# Side-chain replacements in a nanobody against a bacterial short-chain dehydrogenase

The target was a bacterial short-chain dehydrogenase: MEVNFFGVLNVTQAVLPQFRKQGSGHLIQVTSMGGVMVFPNLGGYHASKWAVEGLTESLVQEVSKFGIKVTLVEPGGYETDWAGASAVHAAPLPQYDFIRQDMMAMAERMPANFVGNPAATGPAILKLVDAPEPPLRLLLGVAPTLMIGDIYAKRLQTWKDWEHVTIAATGK

The starting nanobody, numbered sequentially like the target, was: QVQLQESGGGLVQAGGSLRLSCAASGNIDDIFFMGWYRQAPGKEREFVAGIFRLGTIYADSVKGRFTISRDNAKNTVYLQMNSLKPEDTAVYYCAAMDYDRFRGYWGQGTQVTVSS

The predicted pose of the binder on its target:
Amino acid sequence: MEVNFFGVLNVTQAVLPQFRKQGSGHLIQVTSMGGVMVFPNLGGYHASKWAVEGLTESLVQEVSKFGIKVTLVEPGGYETDWAGASAVHAAPLPQYDFIRQDMMAMAERMPANFVGNPAATGPAILKLVDAPEPPLRLLLGVAPTLMIGDIYAKRLQTWKDWEHVTIAATGK
Amino acid sequence: QVQLQESGGGLVQAGGSLRLSCAASGNIDDIFFMGWYRQAPGKEREFVAGIFRLGTIYADSVKGRFTISRDNAKNTVYLQMNSLKPEDTAVYYCAAMDYDRFRGYWGQGTQVTVSS
């Protein structure tokens, strides 16, 4: 977490003065679908990606008045950039192996257009850079598109289902 | 905790059609994905088609011939297989994944045999 999160913060702070002076700029942070949802056994990876998401979203509120555009690019993927860290920190608990094996077995066998194609990233970034009003968040790939909507719908439904308890906690 | 029961397999001539069904039961409230995989003799299990709440996905080899659909009231997923070819011969497995723990579930499989 520390290297990813603080590295992004340091680079961001270094470029912002020039962007403010220009009255323009486009800060593009590459995170992952793992920055807006989670898979089991990857807590450190997700914590790092979620930290960048929060940092960047807070930043957009601070810099938009200077004409600075901000986008979080959120690829779905093979998780290959985090596989080394996860392998080093993986717990040897056989009773949990089935979770990882079941998920991986289904995902590995899905078609390539589900798991993301790195070659398609360039054209997507070009469309993003050329957009007059780019989004704050851009998902890349079929997998995040199909999964994120359901996950967030369930999250919103949970808040709705418990709304009475939530409001009562105001104390009035 | 999820049980998947396939049905609808059988023998069919090339060019024919079959409809597979997969009924899900048990703790199904958090199932976000259901789909079909197949395994031909001597080959690895491969993805055929899948359905999420917001869309469907197909293997290239079956696009335009197979259609996946879902009846939410019955918690049942269907695979309509048209224009069947001998290379579609395989055991077809229903699969599901829940969001709560990302557990994968598999049915026992149903044989589909396409004669030339």
């Amino acid at each position: 977490m520390e290297v990813n999160f603080f590295g992004v913060l340091n680079v961001t702070q270094a470029v912002l003065p020039q962007f403010r002076k220009q009255g323009s700029g486009h800060l593009i942070q590459v995170t992952s679908m793992g920055g807006v949802m989670v898979f089991p056994n990857l807590g450190g990876y997700h914590a790092s990606k979620w930290a960048v998401e929060g940092l960047t979203e807070s930043l957009v509120q601070e810099v938009s008045k200077f004409g600075i555009k901000v986008t979080l690019v959120e690829p779905g993927g093979y998780e290959t950039d985090w596989a080394g860290a996860s392998a080093v920190h993986a717990a040897p608990l056989p009773q949990y192996d089935f979770i990882r094996q079941d998920m991986m077995a289904m995902a590995e066998r899905m078609p390539a257009n589900f798991v993301g194609n790195p070659a398609a990233t360039g054209p997507a970034i070009l469309k993003l850079v050329d957009a007059p009003e780019p989004p704050l968040r851009l998902l890349l790939g079929v997998a995040p598109t199909l999964m994120i909507g359901d996950i967030y719908a369930k999250r919103l439904q949970t808040w709705k289902d418990w709304e009475h308890v939530t409001i009562a906690a105001t104390g009035k | 905790q999820v049980q998947l029961q396939e049905s609808g397999g059988g023998l069919v001539q090339a060019g024919g059609s079959l409809r597979l069904s997969c009924a899900a039961s048990g703790n199904i409230d958090d199932i976000f994905f259901m789909g079909w995989y197949r395994q031909a003799p001597g080959k690895e299990r491969e993805f055929v088609a899948g359905i999420f709440r917001l869309g469907t996905i197909y293997a290239d080899s079956v696009k335009g011939r197979f259609t996946i659909s879902r009846d939410n009231a019955k918690n049942t997923v269907y695979l309509q297989m048209n224009s069947l070819k001998p290379e579609d011969t395989a055991v077809y497995y229903c699969a599901a994944m829940d969001y709560d723990r990302f557990r994968g579930y598999w049915g026992q499989g149903t044989q589909v045999t396409v004669s030339s």

All structures and binding effects described here were computed rather than measured.

Trial 1. The replacements I57L and G104H weakened predicted affinity for the target. In the starting binder, I57 in CDR2 rested against target P111 and F114, while G104 in CDR3 grazed target D102 and M106. The variant could not be placed reliably, so its contacts offered no explanation. The starting design remained the current lead.

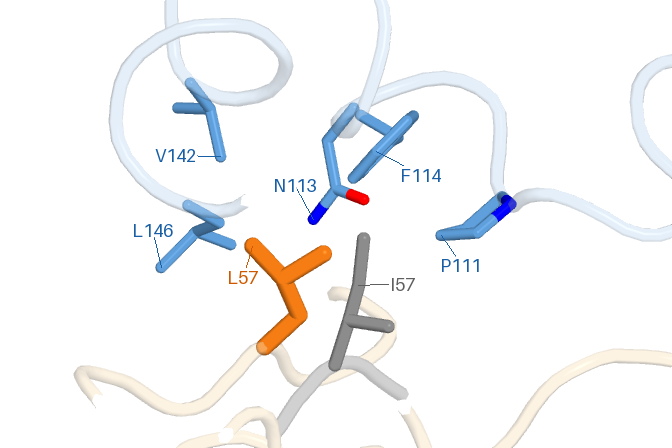
I57L near target P111, N113 and F114, with the old side chain gray, the new one orange and target residues blue. Each close-up shows one of several predicted models, with close polar atoms joined by dashes; the description keeps to bonds found in a majority of the models.

Trial 2. Set against the current lead, Y105W was predicted to outperform it, and was kept. Tyrosine and tryptophan at this CDR3 position both only brushed target M106, but binder F102 gained packing against target M103. The larger ring may have helped indirectly, by adjusting how the loop sat.

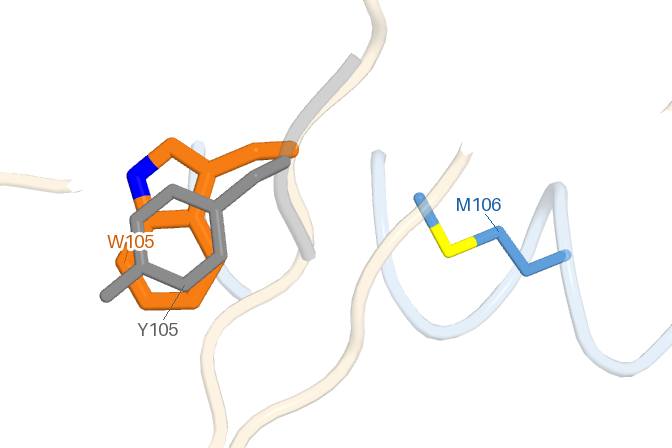
Y105W beside target M106.

Trial 3. With F33Q and R103K, the modelled grip on the target was far looser. F33 in CDR1 had lain against target M110, and R103 in CDR3 against target I99. No dependable pose emerged. Trading an aromatic ring for a polar amide beside methionine was a plausible cost, although the lysine could also have contributed.

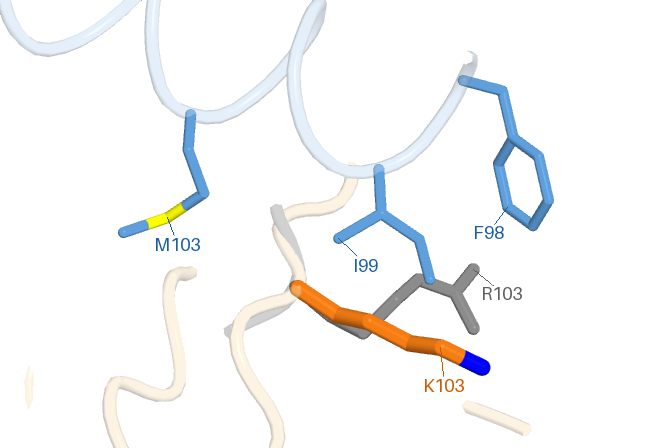
R103K laid onto the earlier pose, near target F98, I99 and M103.

Trial 4. The pair F32P and Y99R was strongly unfavorable for predicted binding. F32 in CDR1 had touched target M147. Y99 in CDR3 had nestled against target M37, V38 and I151, hydrogen-bonding to the V38 backbone. The variant's placement was uncertain, but either removing a ring for proline or bringing a charge to these nonpolar residues could have hurt.

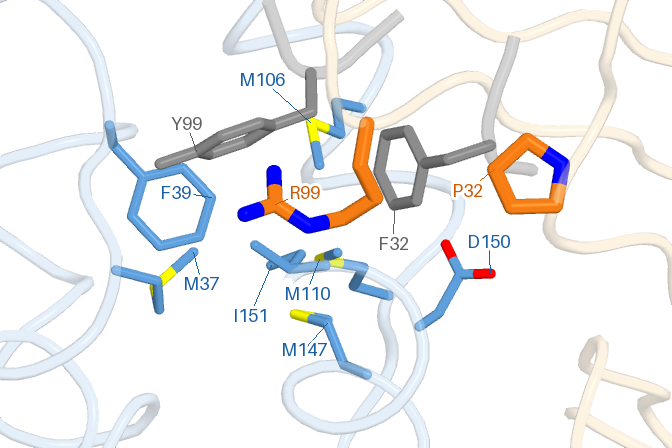
Y99R and F32P with target residues including M37, M147 and I151.

Trial 5. Predicted affinity following R53P and F102Y turned out about the same, and neither replacement was kept. In CDR2, proline still touched target D150 but lacked arginine's salt bridge to it. In CDR3, tyrosine retained contact with target F39, P40 and M103, and exchanged target R100 for V38. Binder Y99 gained a hydrogen bond to target D150, so gains may have offset losses.

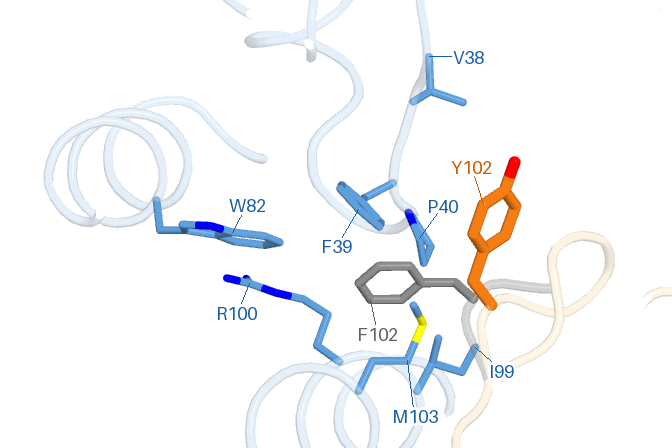
F102Y among target V38, F39, P40, R100 and M103.

Trial 6. Once I57A and Y99S were in the sequence, computed affinity was lower. Alanine still reached target F114, as isoleucine had. Serine hydrogen-bonded to target D150 but gave up tyrosine's hold on target M37, V38 and I151. A small polar group was probably poor compensation for that ring, though its effect was not isolated.

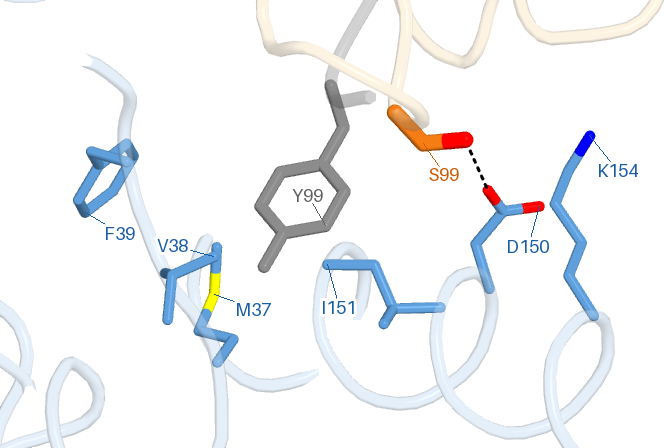
Y99S near target M37, V38, D150 and I151.

Trial 7. The combination of F52N and Y99M greatly weakened predicted affinity. F52 in CDR2 had covered target F114 and L146, a greasy surface that asparagine would be expected to suit poorly. Methionine lacked the ring and hydrogen-bonding group of binder Y99. Without a trustworthy pose, both explanations remained conjecture.

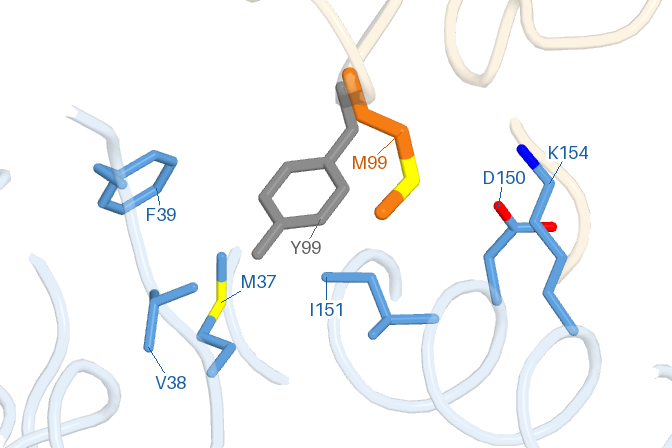
Y99M laid onto the earlier pose, near target M37, V38 and I151.

Trial 8. On its own, G104D underperformed the current lead in predicted binding. The glycine had sat lightly against target D102, M103 and M106, and the variant had no reliable placement. An added side chain may have crowded this helix or strained the binder's loop, and target D102 may also have repelled the new charge.

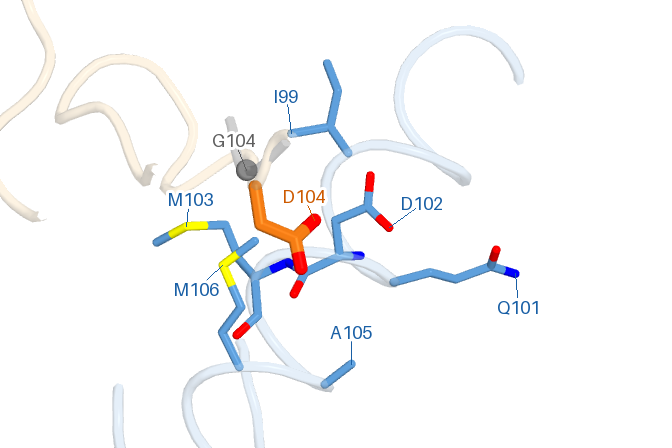
G104D laid onto the earlier pose, beside target D102, M103 and M106.

Trial 9. The Y99H variant's predicted grip was about as tight as before, and tyrosine stayed. Histidine lost packing against target V38 but preserved the hydrogen bond to its backbone, along with contact to target M37 and I151. This suggested that the site suited a flat ring able to donate a hydrogen bond.

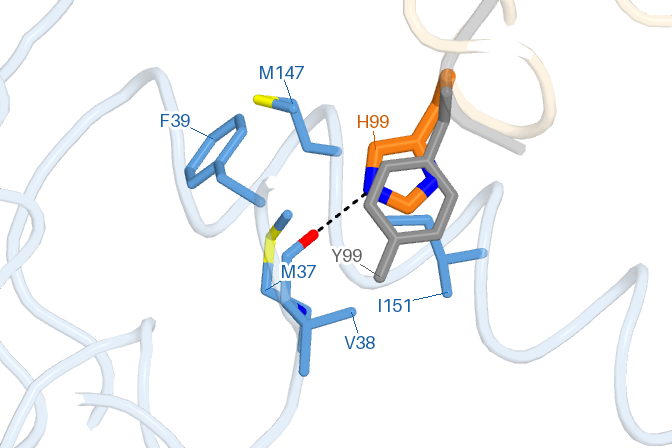
Y99H near target M37, V38 and I151.

Trial 10. For modelled binding, R103P was highly unfavorable. Arginine had leaned on target I99, whereas the proline variant could not be positioned with confidence. Proline restricts the backbone and removes its amide hydrogen, so it may have distorted CDR3 as well as shortening the side chain's reach.

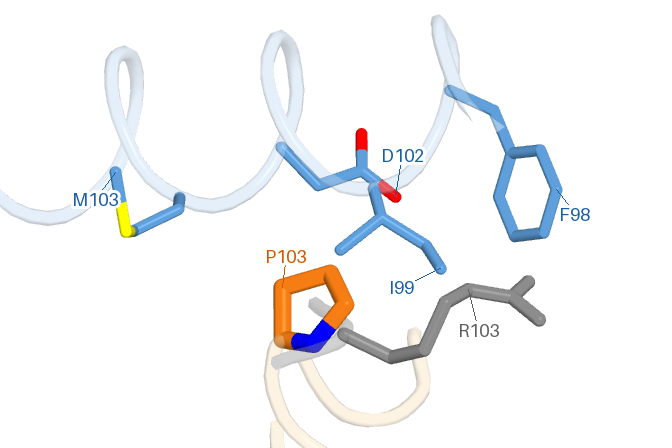
R103P beside target F98, I99, D102 and M103.

Trial 11. Computed affinity following F52P and I57G came out lower. Proline maintained phenylalanine's contacts with target F114 and L146, while glycine only skimmed F114, where isoleucine had packed. Binder F33 and M97 picked up contacts with target F114 and M110, respectively, but these apparently did not make up for the nonpolar bulk removed from CDR2.

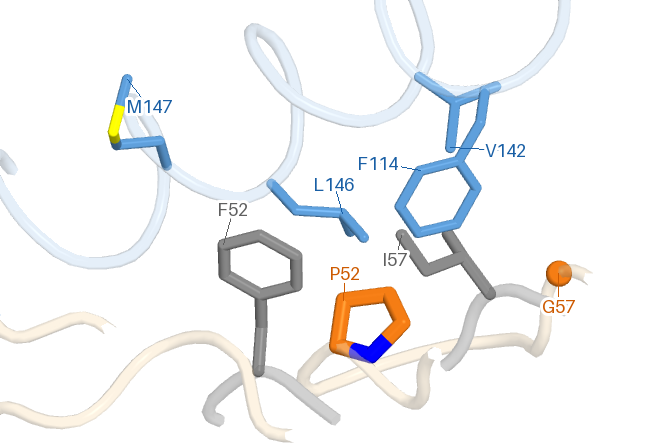
F52P and I57G near target F114, V142, L146 and M147.

Trial 12. With G55Y in the sequence, expected affinity was essentially unchanged, so the replacement was not adopted. This CDR2 glycine had scarcely reached target L146, whereas tyrosine lay against target F114, V142 and L146. Elsewhere, binder M97 gained target M110 and binder R103 lost target I99. Covering more surface locally did not guarantee a better prediction.

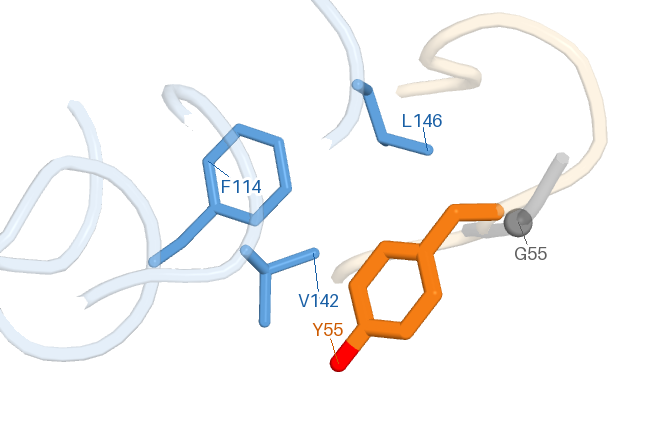
G55Y near target F114, V142 and L146, with the old binder laid onto the new pose.

Trial 13. Together, D100E and F102Y improved predicted affinity, and both CDR3 replacements entered the current lead. The longer glutamate packed against target K154, which aspartate had only grazed. Tyrosine kept phenylalanine's contacts with target F39, P40, R100 and M103 and added M104. Either could have helped, and F102Y had only tied when paired with R53P.

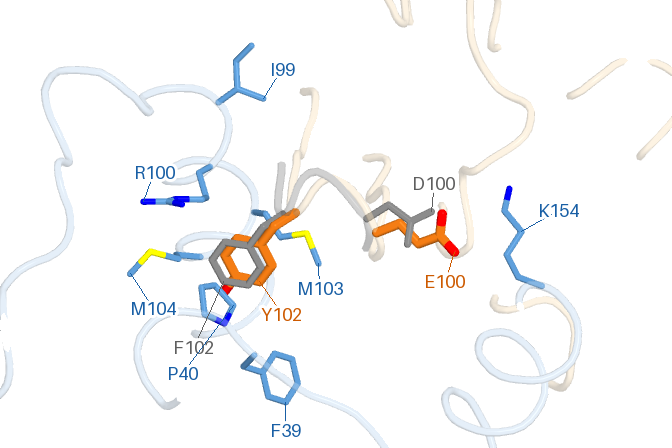
F102Y and D100E with target F39, P40, M103, M104 and K154.

Trial 14. In predicted binding, A96L outperformed the current lead, and it was carried forward. At the base of CDR3, leucine made only the same glancing contact with target M106 as alanine. The gains lay elsewhere, with binder D30, F32 and L54 settling against target K154, I151 and L146, respectively. Leucine may have braced the loops from within the nanobody.

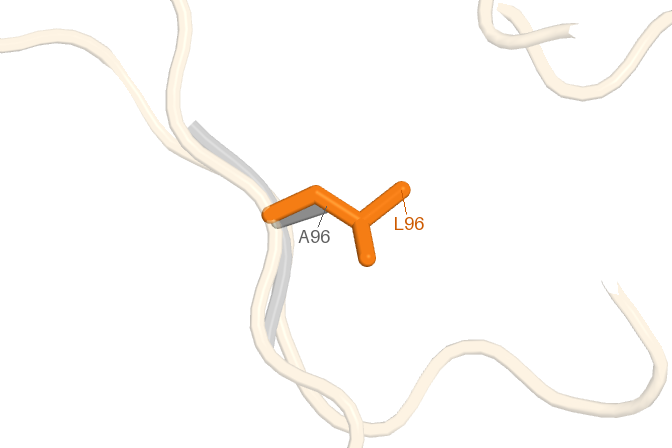
A96L, with no target residue close enough to be drawn.

Trial 15. The D98L variant's computed grip was looser than before. Neither side chain at this CDR3 position touched the target consistently. Next door, however, binder Y99 lost its packing with target M37 and its hydrogen bond to V38, while gaining contact with target K154. The aspartate may have helped hold its neighbor in place.

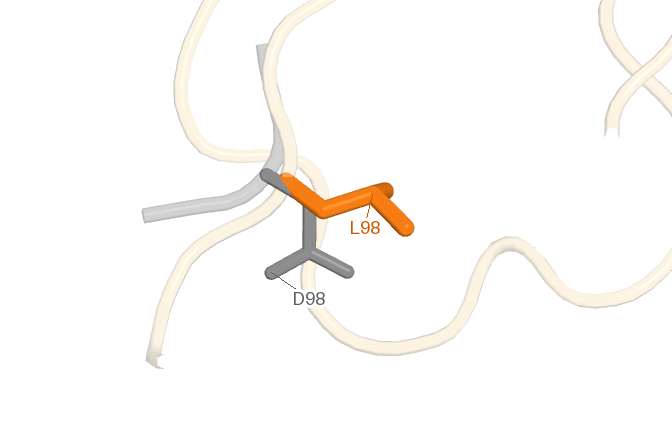
D98L, with no target residue near enough to show.

Trial 16. The pairing of E100D and R103W was favorable for predicted binding and became the current lead. Binder position 100 returned to aspartate, with only marginal contact to target K154 before or after. Tryptophan spanned target Y96 and I99, where arginine had packed against I99 alone. Binder G104 also gained a backbone-to-backbone hydrogen bond with target I99, and binder W105 closed against the same residue. The broad indole ring seemed the likelier cause, though it was not tested alone.

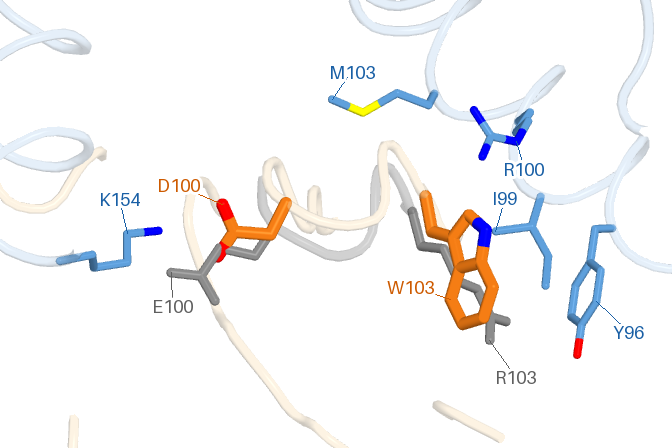
R103W and E100D with target Y96, I99 and K154.

Trial 17. Predicted affinity following T56R and G104E turned out far lower. In CDR2, threonine had brushed target L146, and arginine found no lasting partner. Glutamate formed a salt bridge with target R109, but glycine's backbone bond to target I99 disappeared. The binder shifted, also losing the salt bridge from its D30 to target K154. As in trials 1 and 8, position 104 appeared to tolerate a side chain poorly, although T56R could have shared the blame.

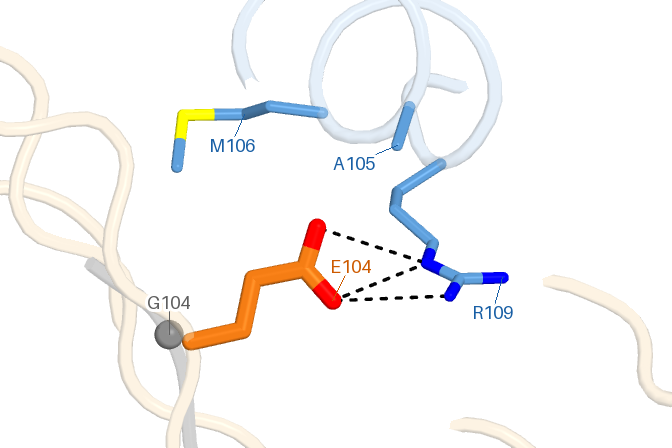
G104E near target A105, M106 and R109, with the old binder laid onto the new pose.

Trial 18. Once A95S was in the sequence, modelled affinity was much lower. Alanine, at the start of CDR3, had fitted against target M106, whereas serine hydrogen-bonded to target R109. The pose moved, binder Y37 lost its hydrogen bond to the target M106 backbone, and binder M97 left target M103. One added hydroxyl seemed enough to upset a close nonpolar fit.

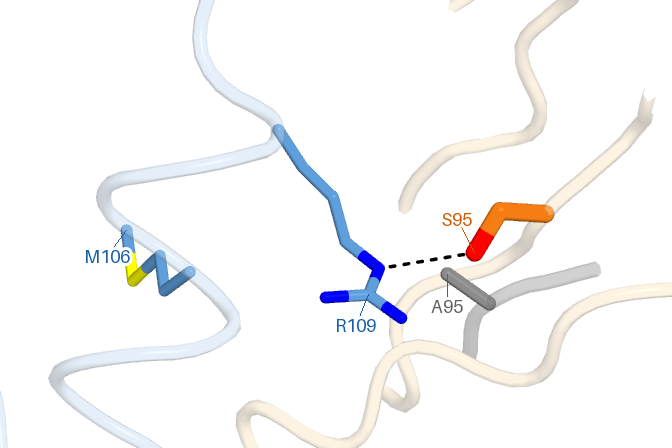
A95S beside target M106 and R109.

The best design came from trial 16. It carried A96L, F102Y, R103W and Y105W, had a confidently modelled interface, and was predicted to bind far better than the starting nanobody.

Its sequence was: QVQLQESGGGLVQAGGSLRLSCAASGNIDDIFFMGWYRQAPGKEREFVAGIFRLGTIYADSVKGRFTISRDNAKNTVYLQMNSLKPEDTAVYYCALMDYDRYWGWWGQGTQVTVSS

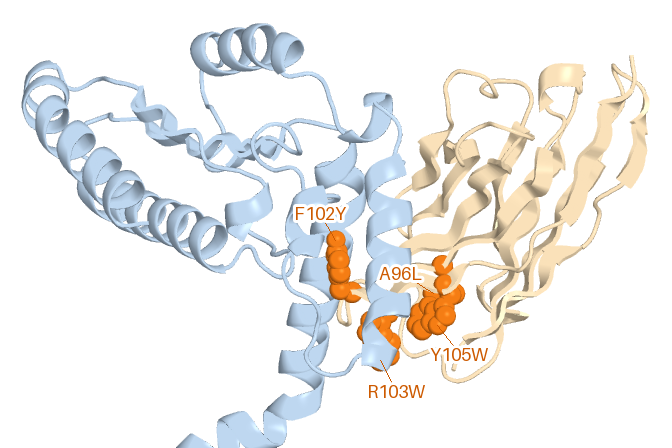
The whole final complex, with the target pale blue, the binder pale orange and side chains that differ from the start as orange spheres.

So what did this target want from a binder? The predictions favored an aromatic CDR3. Position 99 suited a hydrogen-bonding ring, tyrosine or histidine, against target M37, V38 and I151. Binder Y102 met target P40 and M103, W103 met target Y96 and I99, and W105 joined it at I99. The predictions also favored glycine at binder position 104 and a small nonpolar residue at 95, with L96 and D98 apparently giving indirect support.

Around that loop, the favored design kept broad nonpolar contact. Binder Y37, M97 and W106 surrounded target M106, binder F33 and F47 met target M110, binder F52 and I57 covered target F114, and binder F32 lay on target M147 and I151. Salt bridges joined binder D30 and R53 to target K154 and D150, although one variant tied without the latter bridge.

The predictions disfavored proline at binder position 103, serine at 95, leucine at 98 and every side chain tried at 104, as well as the paired replacements that removed rings from 32, 33, 52 or 99. New hydrogen bonds and salt bridges did not rescue variants in which the binder slid from its modelled position.